# Mutating a minibinder against peroxiredoxin

The target is peroxiredoxin from Pseudomonadota.

Target sequence: MEQTTRLYQDLQRRSADDSGWAQIYDRFVARLTALEAGHSAPCVGTPFPDLKLPDHRGQYQSLAALRADRPMILSFVRGRWCPYCRGELDQWRDQMPALAAAGGRLVVVVGEVAGGADRIHALLGGDAIVLCDIDHGAALDLGLAHHAGADLLQSYRHAGLDLTDVYGTASGILPIPATFLIDSVGQVREAFVEPDFRIRADPKAMVTALTRL

Starting binder sequence: SALAERIRARLEALIARYKAAGDEVKHAVARIVLRRLDLTSDGDLPRFQRNNARALGGPPEFGLSDIVEVLALR

Here is the predicted structure of the unmutated complex.
């Protein structure tokens, strides 16, 4: 049981038992909403830009090659440290058989260092592709990132979460969780981008949408 | 392109300044932006500038306005 698991359990307890976290989250989300965070992310009806990122084994992959004329679900997550990402990833794991039967592919993008991408791959199963966005650079380029701001960073540090250790950079940049359904020719057919990181796409609904392409 | 070279030069100057000042956060942000610039084609430069400026804009206490100003060059 790693420090990530203890941190996850602590964040869950604090979120459930401490209205102070809700206020911190609400202020953070209000700021991102006012800044129009996520508004320039790829939208339905446009081609999704190609990305080249290393997978969990360190081998560089491109989205175009991974798609290989198949539909793809592409999901950006903050990491296993985040309880909302853990919940979403559990649901993706549960949907992996239906996705495979539909001929689709799941690609997850994460910035965690120190084996984080490998652990997400192990959770999801061997079909999934996990790409490493080490400096949050792809998220930044796609309009899917933001600076966390002083209040949230301080609150995380107070709870024992140091994002520098999680991501390997002192930048304070976080990805916006986002999920895209990309058809076999690279066009975005569904896009779920929410500045409120507590709200996630529904994996079952995304797989259902994929079957109707 | 001439614009990408101007942005690079300004980012390199900021990186040197932040390193000398011991400003770990600004140094880390500027290095990430420079790395992404190096990976950006000329055709993608406007999108790069817009997306990074939005991501880094925000409360004054982080002091990222110098980087955001570099990204606003046209």
């Amino acid at each position: 049981m790693e420090q990530t698991t203890r941190l996850y359990q602590d964040l869950q307890r604090r979120s459930a038992d401490d209205s102070g976290w809700a206020q911190i989250y609400d202020r953070f989300v209000a700021r991102l909403t006012a800044l129009e965070a996520g508004h320039s992310a790829p939208c339905v009806g446009t081609p999704f830009p190609d990305l080249k990122l290393p997978d969990h084994r360190g081998q560089y992959q491109s989205l175009a090659a991974l798609r290989a004329d198949r539909p793809m679900i592409l999901s950006f997550v903050r990491g296993r440290w985040c309880p909302y990402c853990r919940g979403e990833l559990d649901q993706w794991r549960d949907q992996m058989p239906a996705l495979a039967a539909a001929g689709g592919r799941l690609v997850v993008v994460v910035g965690e260092v120190a084996g984080g991408a490998d652990r997400i791959h192990a959770l999801l199963g061997g079909d999934a592709i996990v790409l490493c966005d080490i400096d949050h650079g792809a998220a930044l380029d796609l309009g899917l990132a933001h600076h966390a701001g002083a209040d949230l960073l301080q609150s995380y540090r107070h709870a024992g979460l140091d994002l520098t250790d999680v991501y390997g950079t002192a930048s304070g940049i976080l990805p916006i969780p986002a999920t895209f359904l990309i058809d076999s020719v690279g066009q975005v057919r569904e896009a779920f981008v929410e500045p409120d990181f507590r709200i996630r796409a529904d994996p079952k609904a995304m797989v259902t949408a994929l079957t109707r392409l | 392109s001439a614009l990408a070279e101007r942005i690079r030069a300004r980012l390199e100057a900021l990186i040197a300044r932040y390193k000398a000042a011991g400003d770990e956060v600004k140094h880390a942000v500027a290095r990430i932006v420079l790395r992404r610039l190096d990976l950006t084609s000329d055709g993608d430069l406007p999108r790069f500038q817009r997306n990074n400026a939005r991501a880094l804009g925000g409360p004054p206490e982080f002091g990222l306005s110098d980087i955001v100003e570099v990204l606003a060059l046209r």

Every structure and binding effect described here is computed, and none is measured.

## Step 1: V25L and I32M

Problem: In binder helix 2, Val25 grazes target His147, Ala170 and Ser171, while Ile32 rests against target Asp135. What happens when both side chains lengthen?

Solution: The predicted loss is large. No reliable bound arrangement emerges, so crowding is only a guess, and neither mutation can be singled out.

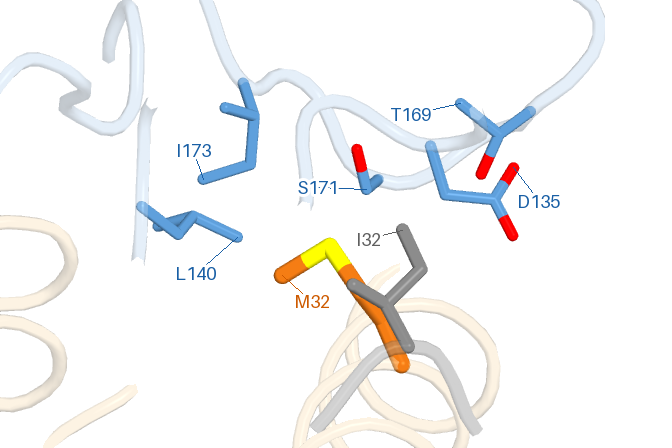
I32M, with the old side chain in gray, the new one in orange, and target Asp135, Leu140, Thr169, Ser171 and Ile173 in blue. The close-ups each come from a single predicted structure, whose polar contacts are dashed; the discussion ignores those that don't recur across predictions.

## Step 2: L64I

Problem: Binder loop residue Leu64 lies against target His147. Does moving its branch point matter?

Solution: The variant is a better predicted binder and becomes the parent sequence. Ile64 still meets His147, but nearby contacts shift. Binder Ala55 gains a backbone hydrogen bond to target His146, binder Phe62 trades target His147 and Ala150 for Phe28 and Arg31, and binder Pro59 leaves that arginine. Branching closer to the backbone may reposition the loop.

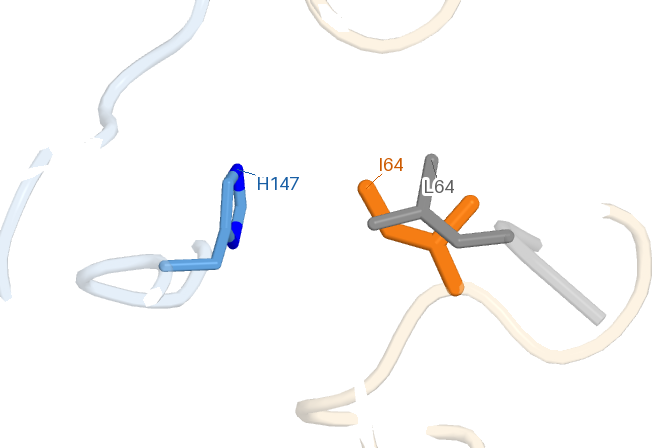
L64I beside target His147.

## Step 3: E24D

Problem: Glu24, in binder helix 2, contacts target Ala170. What does the same charge on a shorter side chain do?

Solution: It brings a predicted loss. Asp24 hardly reaches Ala170, and binder Phe62 loses contact with target Phe28, Leu35 and His146, suggesting that the binder sits differently.

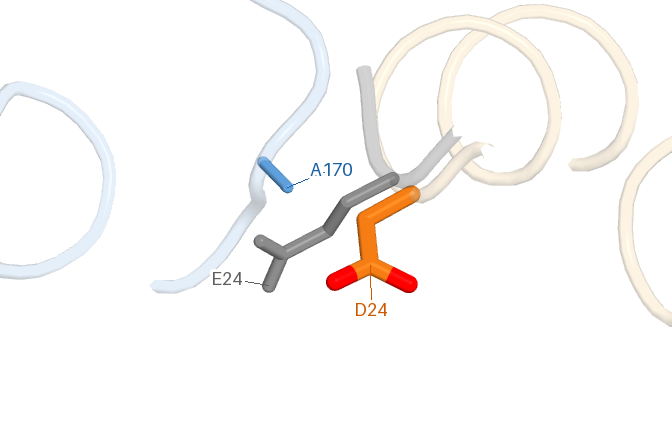
E24D beside target Ala170.

## Step 4: E24D and I32K

Problem: Binder Glu24 touches target Ala170, and binder Ile32 touches target Asp135. What if the first shortens while the second becomes positively charged?

Solution: This is a far poorer predicted binder, with no dependable placement on the target. E24D alone costs less, which implicates Lys32. Although lysine could pair with aspartate, the site may need isoleucine's compact, nonpolar shape.

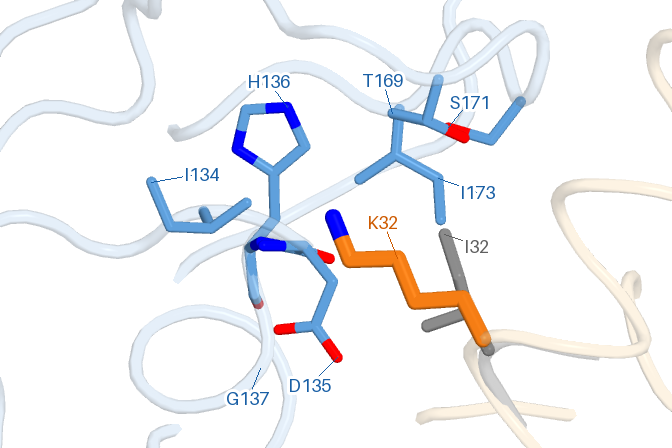
I32K laid onto the parent's pose, with target residues including Asp135, Gly137, Ser171 and Ile173.

## Step 5: F62N

Problem: Binder loop residue Phe62 touches target Phe28, Arg31, Leu35, His146, Ala148 and Gly149. How does a small amide compare with this ring?

Solution: It gives a predicted gain, and F62N joins the parent sequence. Asn62 hydrogen-bonds to the backbone of target Ala150, while binder Arg54 and Ala55 lose backbone hydrogen bonds to target His146. A polar group may suit this stretch of backbone, though the contacts do not fully explain the gain.

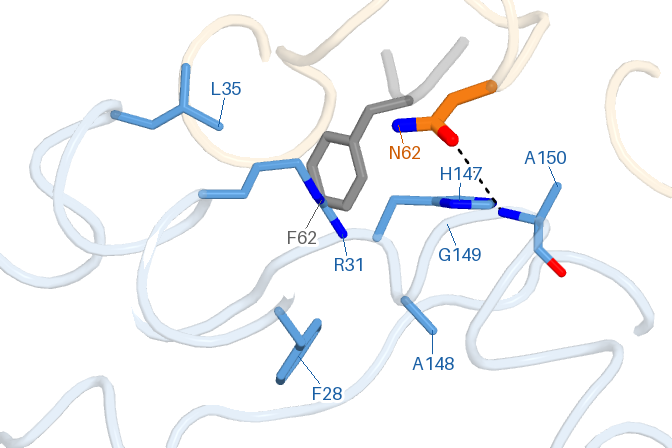
F62N with target residues including Phe28, Arg31, Leu35, Gly149 and Ala150.

## Step 6: G57A

Problem: The backbone of binder loop residue Gly57 hydrogen-bonds to target Arg31. What does adding a methyl group do?

Solution: Predicted binding is about the same, and the parent sequence stays. Ala57 contacts target Leu35 instead, and binder Arg54 loses its salt bridge to target Glu36. The new nonpolar contact may roughly offset the polar losses.

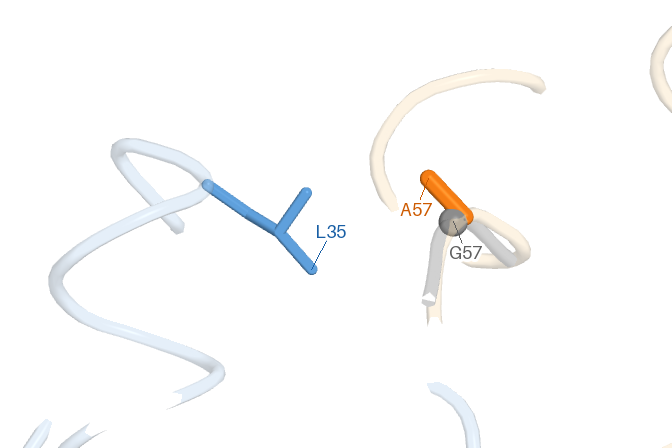
G57A beside target Leu35.

## Step 7: K26R and D66E

Problem: Binder Lys26 in helix 2 and Asp66 in helix 4 make no lasting target contact. Do charge-preserving mutations here register?

Solution: The prediction hardly moves, and neither is kept. The new side chains also stay off the target, which probably explains the tolerance.

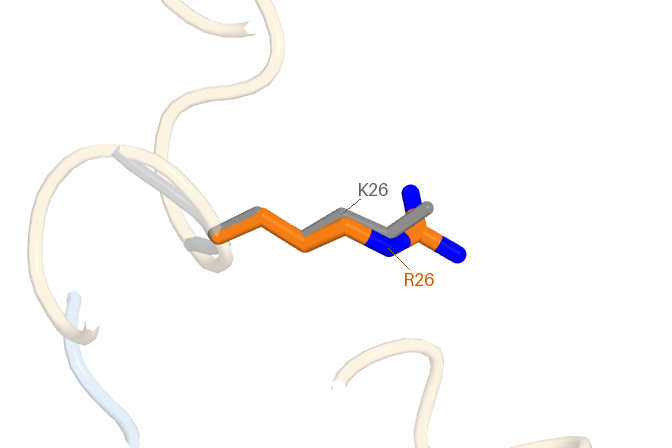
K26R, with no target residue close enough to draw.

## Step 8: R54G and N62Q

Problem: Arg54, in binder helix 3, lies along target Leu35, Glu36 and Ala37. It hydrogen-bonds to the backbone of the first two and to target Ser40, and forms a salt bridge with Glu36. Binder Asn62 bonds to the backbone of target Ala150. What follows from removing one side chain and lengthening the other?

Solution: The pair makes a poorer predicted binder. Gly54 offers only a backbone hydrogen bond to target His146, and Gln62 finds no regular partner, although binder Glu24 gains contact with target Ala170. The lost polar bonds at either position could be responsible.

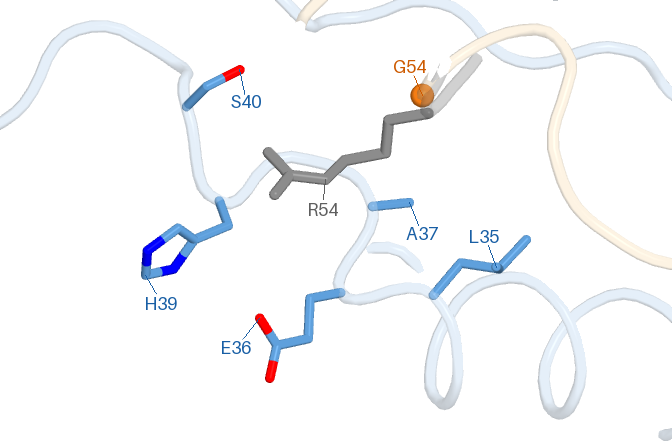
R54G with target Leu35, Glu36, Ala37, His39 and Ser40.

## Step 9: D66E

Problem: Binder Asp66 has no consistent target partner. What does glutamate do here on its own?

Solution: Predicted binding stays about level, and the parent sequence is retained. Glu66 likewise makes no stable contact, so the added length seems immaterial.

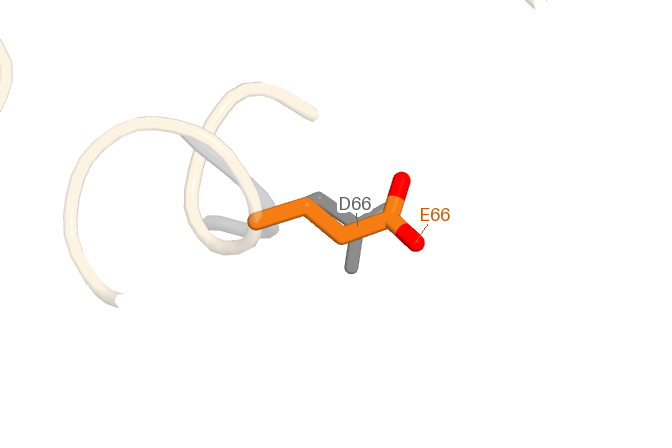
D66E, with no target residue within drawing range.

## Step 10: I32V and R47L

Problem: Binder Ile32 sits against target Asp135, and Arg47 in binder helix 3 brushes target Asp141. What if the first shrinks and the second turns nonpolar?

Solution: A predicted loss follows. Val32 still reaches Asp135, while Leu47 makes no persistent contact. Looser packing or the removal of a positive charge near Asp141 could each account for it.

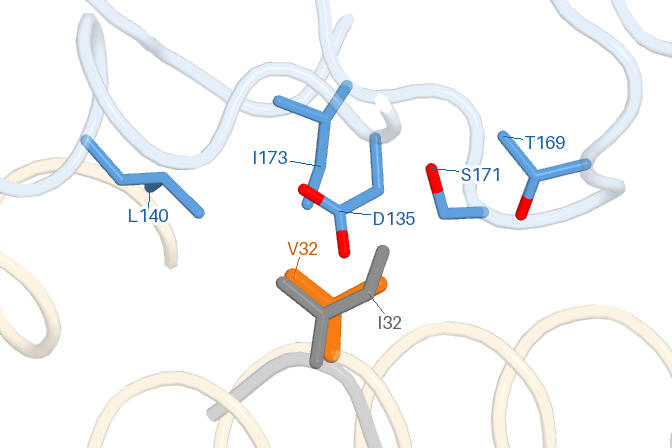
I32V with target Asp135, Leu140, Thr169, Ser171 and Ile173.

## Step 11: K26R

Problem: Binder Lys26 does not regularly touch the target. Does arginine alone, with its extra hydrogen-bond donors, change anything?

Solution: There is little predicted change, and the mutation is not adopted. Arg26 apparently has no target partner for those donors.

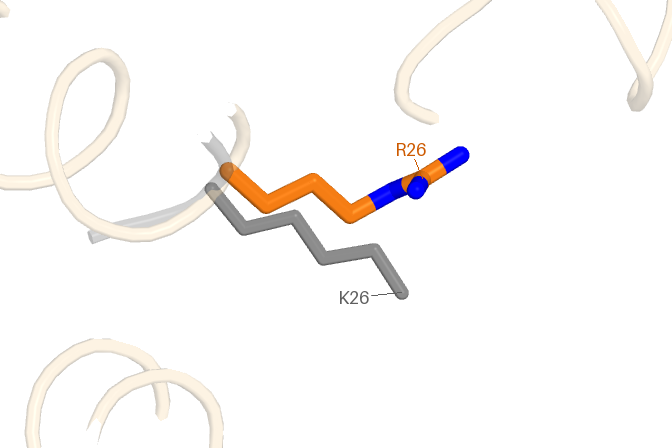
K26R, with no target residue near enough to show.

## Step 12: D38E

Problem: Asp38, in binder helix 2, also lacks a lasting target contact. What does one more methylene group do?

Solution: It produces a large predicted loss. Glu38 stays off the target too, so the contacts do not explain the result. An effect on the binder's own fold is one possibility.

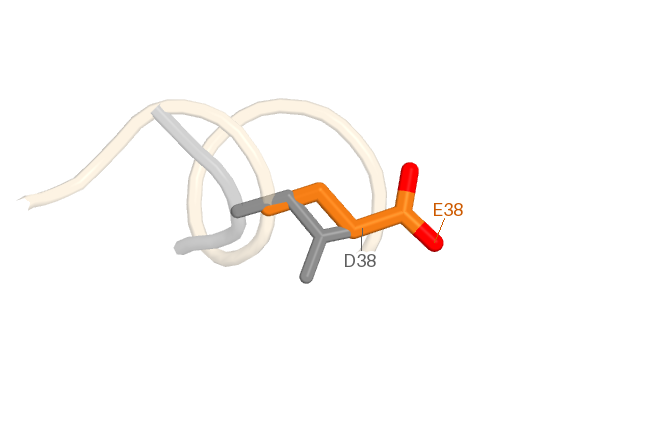
D38E, with no target residue close enough to draw.

## Step 13: R36G and N51H

Problem: Arg36, in binder helix 2, lies against target Gly137 and forms a salt bridge with target Asp141. Asn51, in binder helix 3, touches target Gly143 and hydrogen-bonds to target Ser40 and the Asp141 backbone. How do glycine and histidine compare?

Solution: They make a far poorer predicted binder. His51 keeps asparagine's partners, adding contact with target Leu142 and a bond to the Gly143 backbone. Gly36 loses hold of the target, and binder Arg54 loses its bridge to target Glu36. The missing salt bridges, a helix loosened by glycine, or histidine's bulk may all contribute.

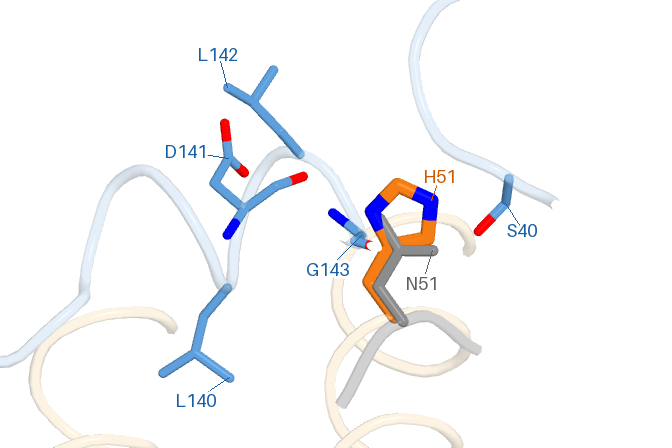
N51H with target Ser40, Leu140, Asp141, Leu142 and Gly143.

## Step 14: R36Q and N52I

Problem: Binder Arg36 meets target Gly137 and Asp141, while Asn52 in binder helix 3 skims target Leu140. What happens with a neutral amide at the first site and a hydrophobic group at the second?

Solution: The predicted loss is large. Gln36 hydrogen-bonds to Asp141 and the Gly137 backbone, and Ile52 settles against Leu140, but the salt bridge is gone. Together with step 13, this suggests that the charge matters, though neither step isolates it.

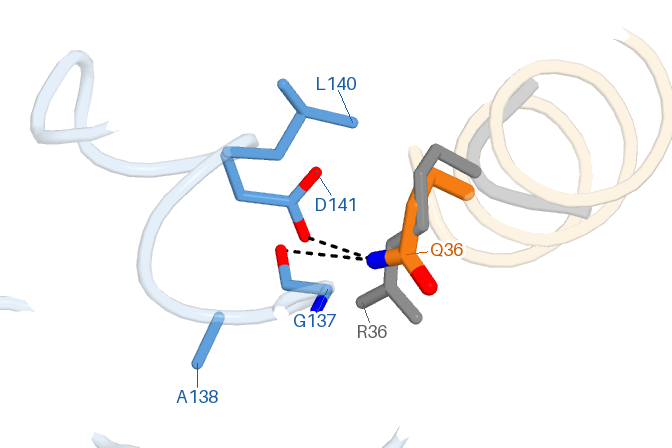
R36Q with target Gly137, Ala138, Leu140 and Asp141.

## Step 15: A28W

Problem: Ala28, in binder helix 2, nestles against target loop residues Ala170 and Ser171. What does a large aromatic side chain do here?

Solution: The result is a far poorer predicted binder. Trp28 keeps both contacts and adds target Thr169, while binder Glu24 gains contact with target Ala170. Despite touching more, the ring probably keeps the helix from seating well.

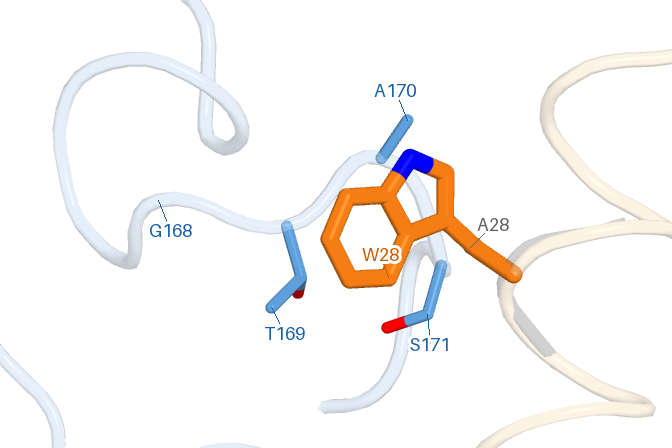
A28W with target Gly168, Thr169, Ala170 and Ser171.

## Step 16: A28L and A55I

Problem: Binder Ala28 touches target Ala170 and Ser171. Ala55, in binder helix 3, shares a backbone-to-backbone hydrogen bond with target strand residue His147. What if both become branched hydrophobic residues?

Solution: A large predicted loss results, and the complex cannot be modelled with confidence. Either site may lack room, an inference that step 15 supports for position 28.

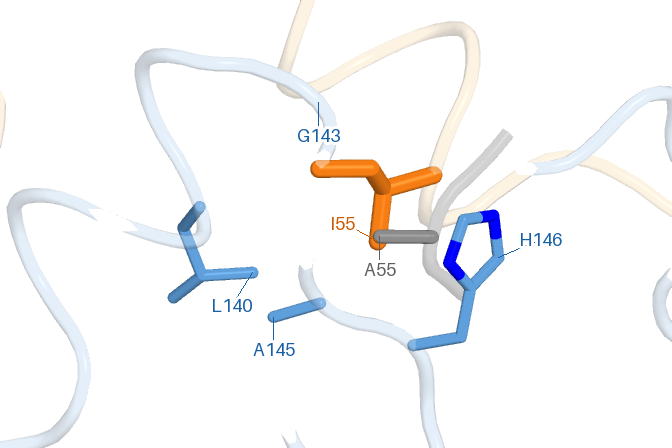
A55I with target Leu140, Gly143, Ala145 and His146.

## Step 17: G57A and S65T

Problem: Binder Gly57 bonds through its backbone to target Arg31, while Ser65 in binder helix 4 has no regular target contact. What happens when each gains a methyl group?

Solution: This is a better predicted binder, and both mutations enter the parent sequence. Ala57 meets target Leu35, binder Asn62 gains contact with target Arg31 and Gly149, and binder Arg54 loses its bridge to target Glu36. Thr65 stays off the target. Since G57A alone is neutral, threonine may help indirectly, either by itself or together with Ala57.

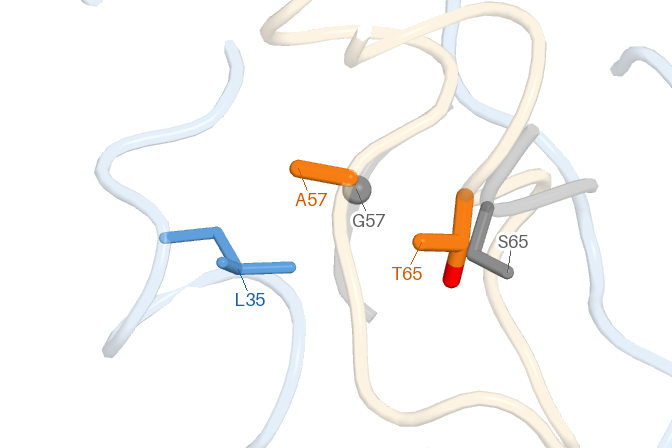
G57A and S65T, with target Leu35.

## The resulting design

The best design carries G57A, F62N, L64I and S65T. It is a far better predicted binder than the start, with a confidently modelled interface.

Final binder sequence: SALAERIRARLEALIARYKAAGDEVKHAVARIVLRRLDLTSDGDLPRFQRNNARALAGPPENGITDIVEVLALR

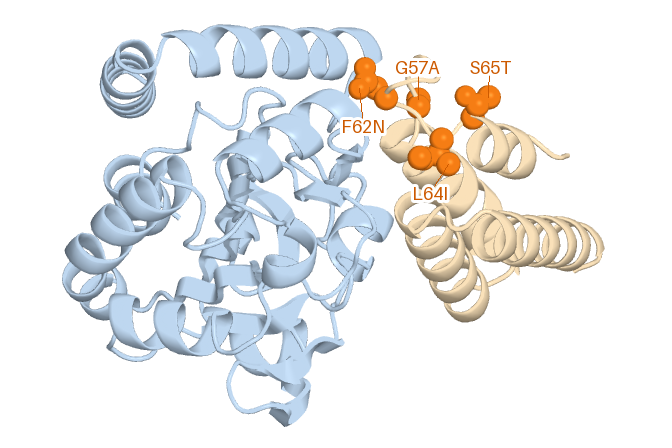
The whole final complex, with the target in pale blue, the binder in pale orange, and side chains that differ from the start as orange spheres.

## What does this target want from a binder?

In binder helix 2, the predictions favor a small Ala28 against target Ala170 and Ser171, with binder Val29 alongside. They also favor a branched, nonpolar Ile32 against target Asp135 and, probably, a positive Arg36 paired with target Asp141.

Binder helix 3 supplies hydrogen bonds. Arg47 and Asn51 reach the backbone of target Asp141, Asn51 also reaches target Ser40, and Ala55 pairs with the backbone of target His147. In the binder loop that follows, the predictions favor a small, polar Asn62 near target Arg31 and Gly149, and a branched Ile64 on target His147. Binder Ala57 against target Leu35 is favored when binder Thr65 accompanies it.

The predictions argue against bulk at binder position 28, shortening Glu24, and lengthening Asp38, even though the last makes no lasting target contact. On the evidence of paired mutations, they also disfavor replacing binder Ile32, Arg36 or Arg54, or enlarging Ala55.